# Fitting a helical minibinder to the strands of ApaG

The surface this binder covers on ApaG, a protein from Comamonadaceae, is made of β-strands and neighboring loops. Valines, leucines and alanines lie exposed there, bordered by glutamines and other polar residues. The binder has 63 residues and lays its first two helices against this face. Nothing here is assayed: the structures and all effects on binding are model predictions.

Target sequence: MPQTPPPLSITVSVSFQSDSSQVERGDYRFSYRIRITNTATMAVQIVGRHWLIHNAHGEQQEVHGLGVVGQQPLLAVGETFEYTSGCHLSTATGTMQGRYLCVTETAEAFECPIPLFELNAQGHTTPTPVWPDEPADPAQRVLH

Starting binder sequence: GPSPAEEERAEIDGYRRRLRAAEREDPDSPEARRLRRVIEMLMEEYRELFPEAAREEERGRRL

The predicted pose of the binder on its target:
Amino acid sequence: MPQTPPPLSITVSVSFQSDSSQVERGDYRFSYRIRITNTATMAVQIVGRHWLIHNAHGEQQEVHGLGVVGQQPLLAVGETFEYTSGCHLSTATGTMQGRYLCVTETAEAFECPIPLFELNAQGHTTPTPVWPDEPADPAQRVLH
Amino acid sequence: GPSPAEEERAEIDGYRRRLRAAEREDPDSPEARRLRRVIEMLMEEYRELFPEAAREEERGRRL
């Protein structure tokens, strides 16, 4: 049983990218917008990310990367950072989950879990917002 | 343009410059300590993501 709440509050909005997908060839592209708020008592820097992605065939992808969208944001207490990225699946549905690699302003390293969320070509788990394209083609840059 | 490894190394080098500036002010400051940890974590990820580039750089430094 956890004794403390997680230091980062994370919410995710997913959108199926029909215009970028080739469904007839089993190529399903998704965008997701992640909103990260520092709910800890000190500044926290996001240094890296690890993702685990599953499709409906039971296949998995594991992604490790430095920062998020080319940055290592240092979030003051209460500060929010928001970014959009993408992935693709060979199936119409799947899941993503992962963790951010973080460091506090006092140099303590920790991992913050990213709650599992669903990818679904016929729906989504959250309302669909307007997604800014940053970078120019997030679904094609192997950003996760 | 620069390769992904070159881009990540340039970012790490930027942090090293910031660390040197922080150390000139106070080597025991919270910022210097945090920057050392950030550089450690970035280097660990860099070696994992780009092992050939990291080996080449390490080999060149030894000579």
């Amino acid at each position: 049983m956890p004794q403390t709440p997680p230091p980062l509050s994370i919410t995710v909005s997913v959108s199926f990218q029909s215009d970028s997908s080739q469904v007839e060839r089993g190529d399903y592209r998704f965008s997701y917008r992640i909103r990260i708020t520092n709910t800890a008592t000190m500044a926290v820097q996001i240094v890296g990310r690890h993702w685990l992605i599953h499709n409906a065939h039971g296949e998995q992808q594991e992604v490790h990367g430095l920062g998020v969208v080319g940055q290592q944001p240092l979030l003051a207490v209460g500060e929010t950072f928001e970014y959009t990225s993408g992935c693709h699946l060979s199936t119409a549905t799947g899941t993503m989950q992962g963790r951010y690699l973080c460091v506090t302003e006092t140099a303590e390293a920790f991992e913050c879990p990213i709650p599992l969320f669903e990818l679904n070509a016929q729906g989504h788990t959250t309302p669909t917002p307007v997604w800014p394209d940053e970078p120019a083609d997030p679904a094609q840059r192997v950003l996760h | 343009g620069p390769s992904p490894a070159e881009e990540e190394r340039a970012e790490i080098d930027g942090y090293r410059r910031r660390l040197r500036a922080a150390e000139r002010e106070d080597p025991d400051s919270p910022e210097a300590r945090r920057l050392r940890r950030v550089i450690e974590m970035l280097m660990e990820e860099y070696r994992e993501l780009f092992p050939e580039a990291a080996r080449e750089e390490e080999r060149g430094r030894r000579l």

Each design makes one or more replacements in the running best and is compared with it. Replaced residues always belong to the binder.

## The two contact helices

The first design combines R37→W and E45→D on helix 2. R37 lies against target V103 and A107 and hydrogen-bonds to the A107 backbone, while E45 touches target L101 and hydrogen-bonds to H50. The pair ranks worse, and the model cannot place it reliably. A rigid indole may not reproduce arginine's reach, and aspartate may fall short of H50, but either could be responsible.

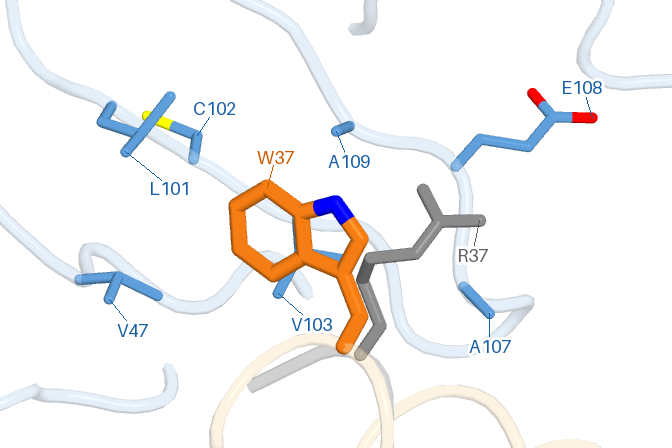
R37→W near target V103 and A107, with the old side chain gray, the new one orange and target residues blue. Throughout, dashed lines are the polar contacts of just the one model drawn; the description keeps to bonds found in a majority of the models.

Next come E8→M, E11→N and M41→E. On helix 1, E8 rests on target L66 and E11 hydrogen-bonds to Q72; on helix 2, M41 covers target V47, L101 and A109. This design scores below the start, with an uncertain placement. Burying a carboxylate among nonpolar side chains is costly, so E41 is a plausible cause, though it is not tested alone.

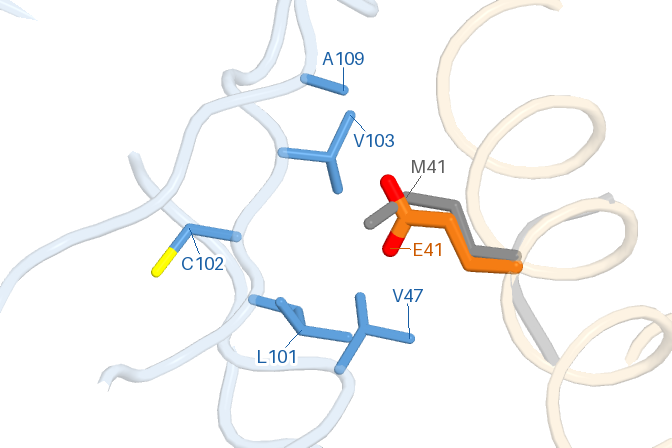
M41→E near target V47, L101 and A109, with the variant overlaid on the earlier pose.

L42→S shrinks a helix 2 residue that touches target L66. The rank is about the same. Serine still reaches L66 and binder I12 joins it, perhaps offsetting the lost bulk, while binder R37 loses its backbone hydrogen bond. The start remains the running best.

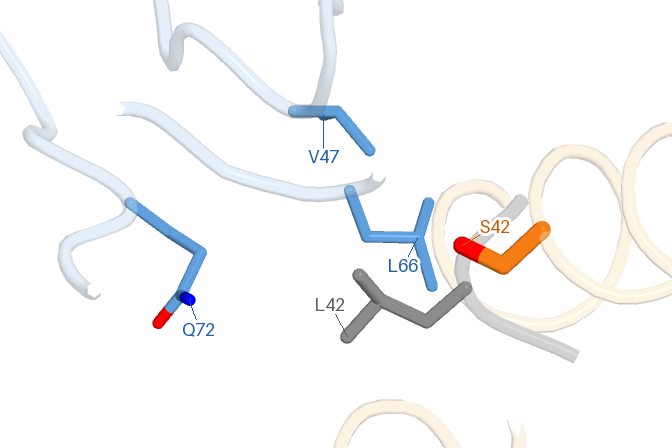
L42→S beside target V47, L66 and Q72.

## Along helix 2

R33→K replaces an arginine that only grazes target T106 and A107. Predicted affinity is essentially unchanged. Lysine brushes A107, and binder R34 gains contact with target V103. A conservative swap at the rim apparently has little to disturb.

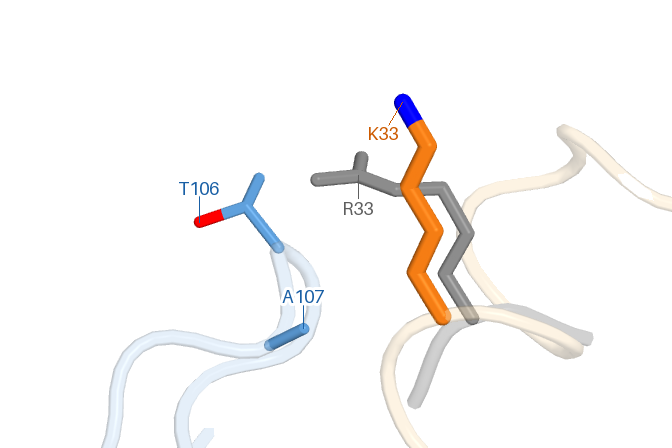
R33→K beside target T106 and A107.

Y46→F removes a hydroxyl from a residue with no persistent target contact. The design scores level with the start. Phenylalanine also stays clear of the target, and although binder R37 again loses its backbone hydrogen bond, the rank does not suffer.

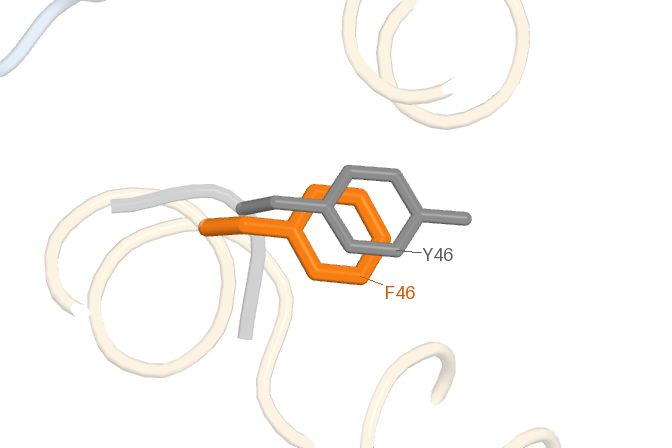
Y46→F, with no target residue near enough to draw.

R33→M takes the charge off the position skimming target T106 and A107. This is computed to be neutral. Methionine hardly meets A107, which suggests that a positive charge is dispensable here.

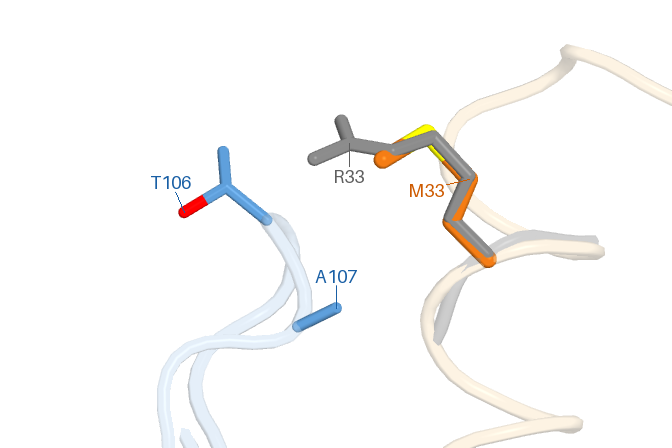
R33→M beside target T106 and A107.

One residue along, R34→E reverses the charge of a side chain that hydrogen-bonds to target Q45. The design ranks lower, and no dependable pose emerges. Glutamate is shorter, cannot donate a hydrogen bond when charged, and might be repelled by nearby target E105.

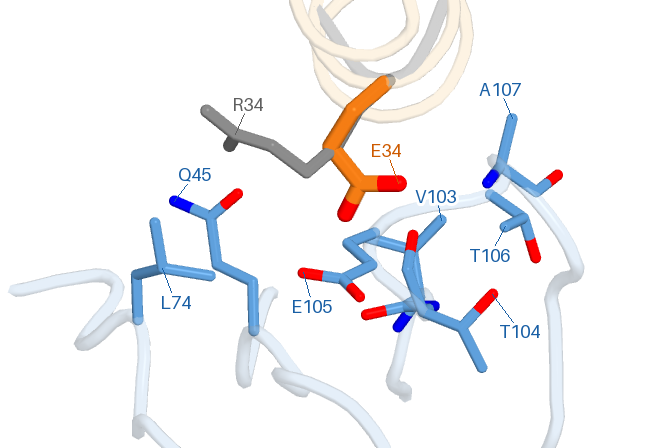
R34→E near target Q45 and E105, with the variant overlaid on the earlier pose.

R34→S puts a small, neutral residue in place of that same Q45 partner. Predicted affinity is lower, and the placement is again unresolved. Repulsion cannot explain a loss with serine, so the likelier common cause is the removal of arginine's long, positively charged side chain.

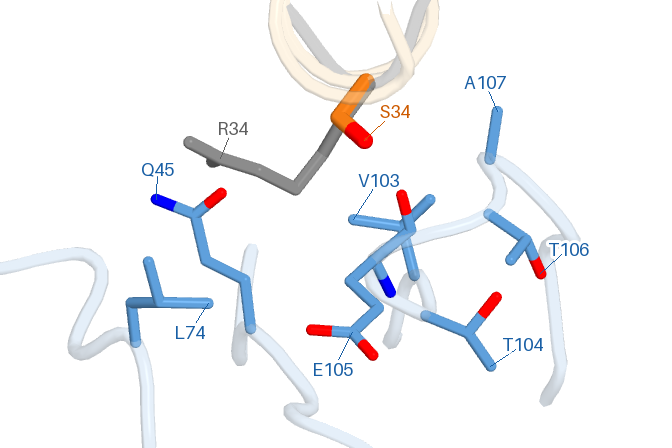
R34→S near target Q45 and L74, with the variant overlaid on the earlier pose.

R37→E, V38→A and L49→I alter residues that meet target V103 and A107, V47, and H64, respectively. The combination is computed to be unfavorable and yields no trustworthy pose. Alanine could leave a gap over V47, and β-branched isoleucine suits a helix less well than leucine, but the three effects cannot be separated.

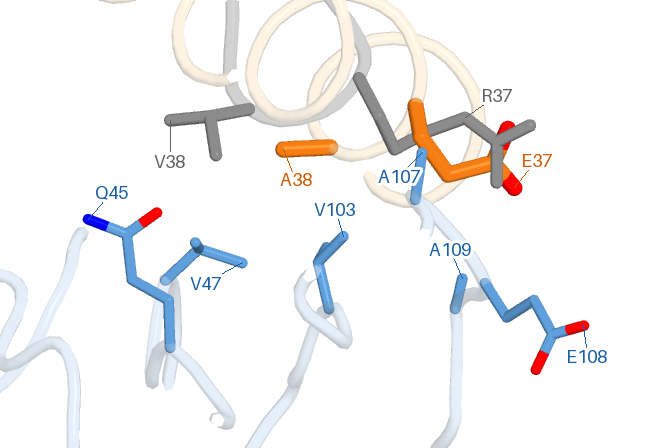
R37→E and V38→A near target V47, V103 and A107.

## Beside the target's glutamines

Y15→E replaces a helix 1 tyrosine that leans on target Q72 and hydrogen-bonds to it. The design ranks far better and becomes the running best. Glutamate itself scarcely reaches Q45 and Q72, but contacts appear elsewhere: binder E11 with target G70, I12 with L66, and V38 with V103. Removing the ring may let both helices settle closer. A residue can make a hydrogen bond and still be in the way.

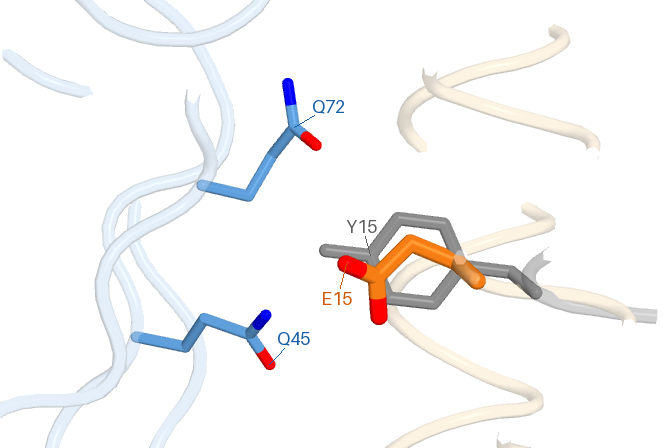
Y15→E beside target Q45 and Q72.

E8→D and L35→V shorten two side chains, the first resting on target L66 and the second just brushing Q45. Together they score below the running best. D8 keeps L66 and adds a salt bridge to target R141, while V35 has no lasting contact. An exposed salt bridge often gains little in water, and both new residues are poorer helix formers, which may outweigh it.

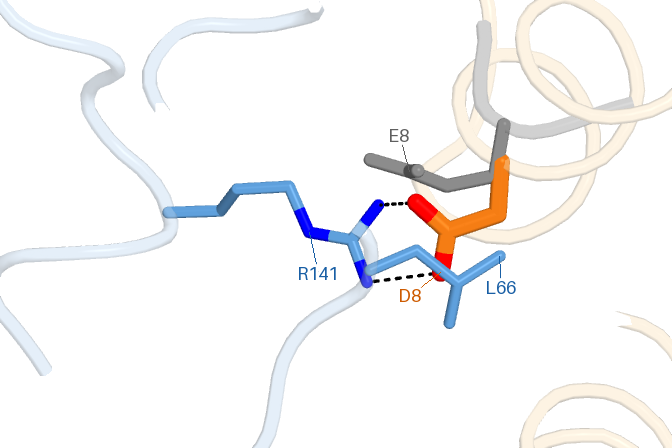
E8→D near target L66 and R141.

R34→H changes the arginine that now touches target L74 and E105 as well as hydrogen-bonding to Q45. Predicted affinity is much lower. Histidine keeps the Q45 bond, meets V103 and E105, and bonds to the T104 backbone, but loses L74. As with glutamate and serine, the missing length or positive charge may be the reason, since bonding to Q45 is not enough.

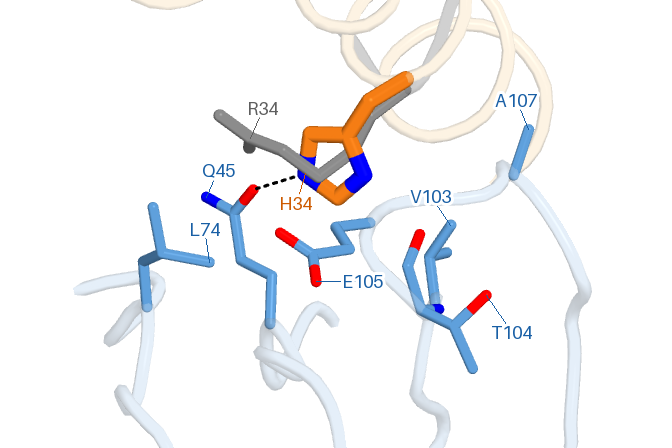
R34→H among target Q45, L74, V103, T104 and E105.

## Across the nonpolar strands

E8→F, V38→R and L42→F all add bulk. E8 touches target L66, V38 sits against Q45, V47 and V103, and L42 against V47, L66 and Q72. The design ranks far worse and cannot be positioned with confidence. Crowding is a reasonable guess, particularly with a long, charged residue in the snug site of a valine.

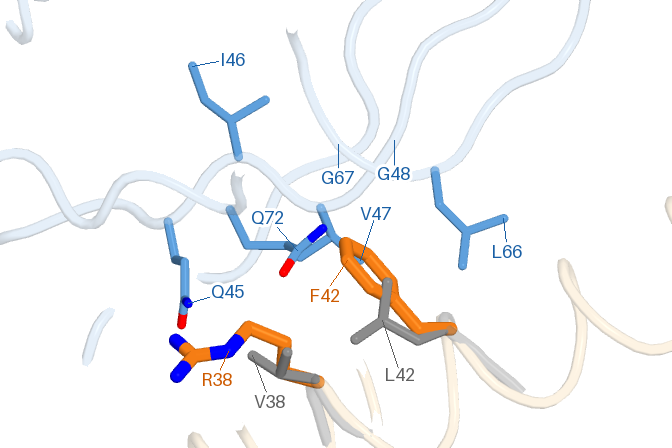
L42→F and V38→R near target V47, L66 and Q72, with the variant overlaid on the earlier pose.

E15→Y restores the tyrosine where glutamate grazes target Q45 and Q72, and E45→Y replaces a residue now lying on target L66 and L101. The pair scores far below the running best. Y15 hydrogen-bonds to both glutamines, and Y45 touches L101 and bonds to target E111. However, binder E11, I12 and M41 lose their contacts with G70, L66 and V103, respectively. This fits the idea that Y15 props the helices away, although Y45 may share the blame.

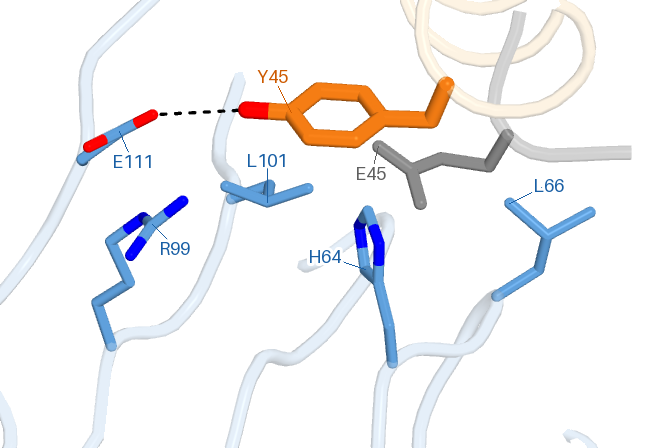
E45→Y near target L66, L101 and E111.

I12→L, R37→E and M41→Q come together. I12 touches target L66, R37 meets V103 and A107, including the A107 backbone, and M41 spans L101, V103 and A109. The set is computed to be strongly unfavorable. L12 leaves the target, E37 keeps its packing but cannot donate the backbone hydrogen bond, and Q41 retains only A109. Binder R34 picks up target T104, while binder E45 loses L101. Thinner coverage of the nonpolar patch probably contributes.

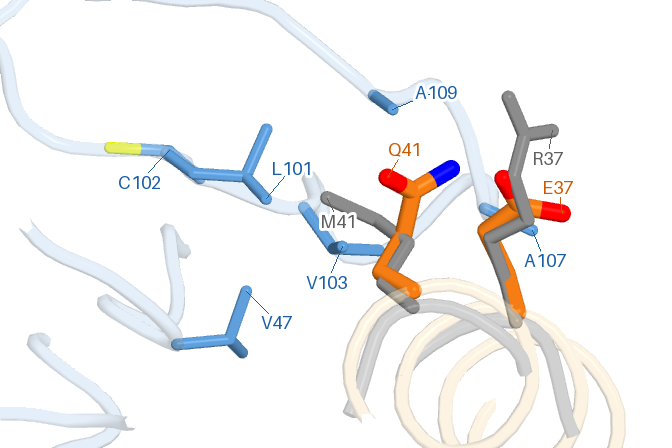
M41→Q and R37→E near target L101, V103, A107 and A109.

## Around target L66

The next design combines E11→I, E45→F and L49→R. E11 touches target G70 and hydrogen-bonds to Q72, E45 lies on L66 and L101, and L49 on H64. It ranks worse. I11 meets L66 and Q72 without the hydrogen bond, F45 keeps both leucines, and R49 stays on H64 and bonds to its backbone. Binder L42 loses Q72. These mixed changes do not clearly explain the decline.

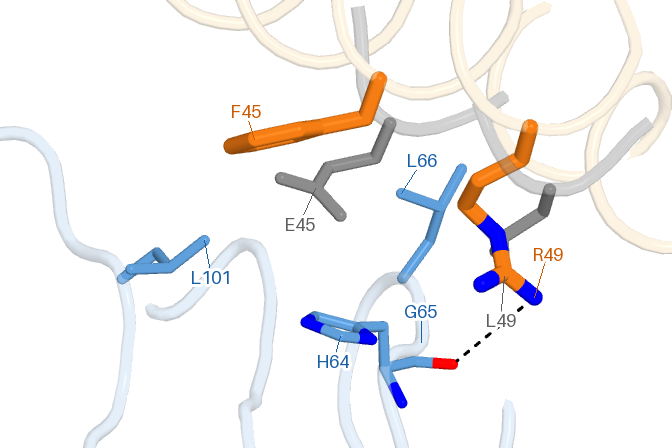
E45→F and L49→R near target H64, L66 and L101.

E11→R replaces that same partner of G70 and Q72, while L42→S trims the leucine against target V47, L66 and Q72. Predicted affinity is higher, and both replacements enter the running best. R11 keeps G70, S42 takes over hydrogen bonding to Q72, and binder I12 slips off L66. A small hydroxyl may suit this polar border, but serine alone was neutral in the starting binder, so neither replacement can claim the gain.

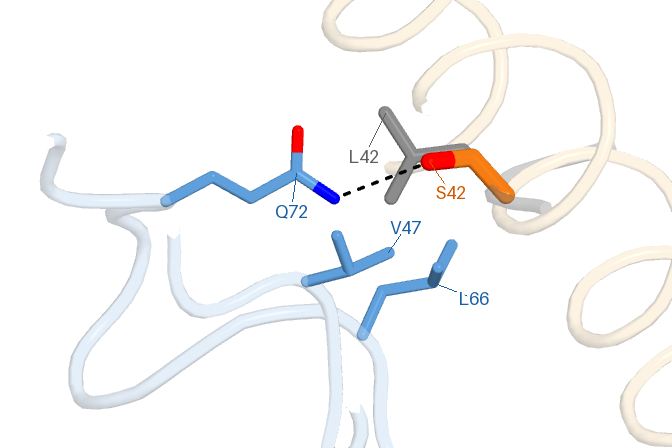
L42→S beside target V47, L66 and Q72.

E8→M, now on its own, changes the glutamate resting on target L66. It scores above the running best and is kept. M8 stays on L66, joined by binder R11 and I12, and E15 hydrogen-bonds to target Q72 as S42 lets go of it. Binder V38 and L49 lose touch with V103 and G65. A flexible, nonpolar side chain probably covers leucine better than a charged one. The replacement also appeared in an earlier, lower-ranking trio, which shows how companions can hide a useful change.

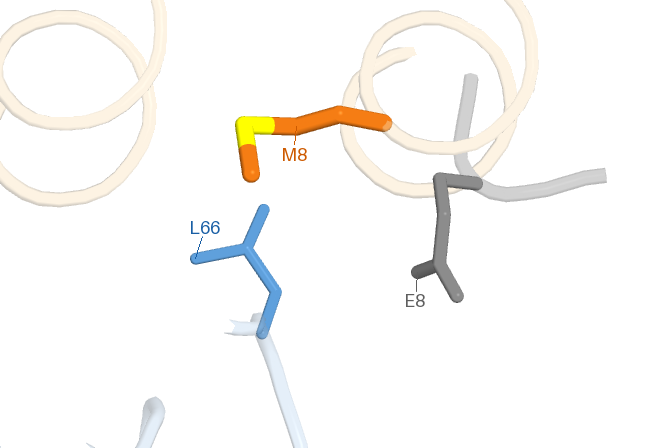
E8→M beside target L66.

R11→E, E45→M and E57→D follow. R11 touches target L66, E45 lies on H50, L66 and L101 and hydrogen-bonds to H50, and E57, on helix 3, has no regular target contact. The design ranks higher, and all three are carried forward. E11 remains on L66, M45 shifts to H64, G65 and L66, and D57 stays away from the target. Taking a charge off the leucine surface is a plausible benefit, though it is not isolated.

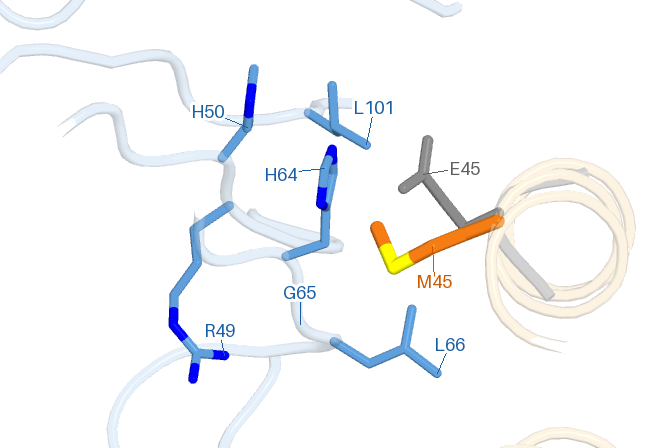
E45→M near target H50, H64, G65 and L66.

## The assembled interface

That last design is the best overall, ranking far better than the start with a confidently predicted interface. It carries E8→M, Y15→E, L42→S, E45→M and E57→D, with position 11 back at glutamate.

Final binder sequence: GPSPAEEMRAEIDGERRRLRAAEREDPDSPEARRLRRVIEMSMEMYRELFPEAAREDERGRRL

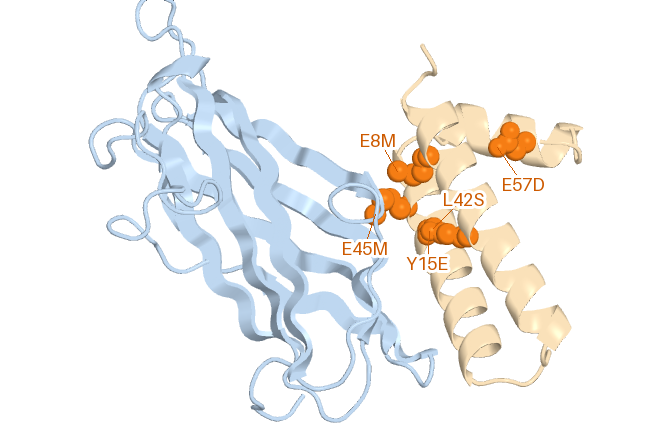
The final complex, with the target pale blue, the binder pale orange and side chains that differ from the start as orange spheres.

## What this surface wants

The predictions favor nonpolar cover on the exposed strands. Binder M8, I12 and M45 gather around target L66 alongside E11 and S42, with the clearest evidence for methionine at position 8. Binder V38 sits on V47, M41 spans V47, L101, V103 and A109, and L49 meets H64. Every design altering positions 38, 41 or 49 ranks lower, though always with other replacements present.

At the polar border, the predictions favor arginine at binder position 34, reaching target Q45 and L74, and glutamate over tyrosine at position 15, where it joins binder R18 in hydrogen-bonding to Q72. R37, against V103 and A107, looks worth keeping on less direct evidence. Position 42 can be small, and positions 33 and 46 tolerate the replacements tried.

They argue against shortening R34 and, more tentatively, against polar residues at position 41 or bulky additions at 38, 42 and 45. An extra hydrogen bond or salt bridge does not by itself raise predicted affinity, and close seating of both helices appears to matter more.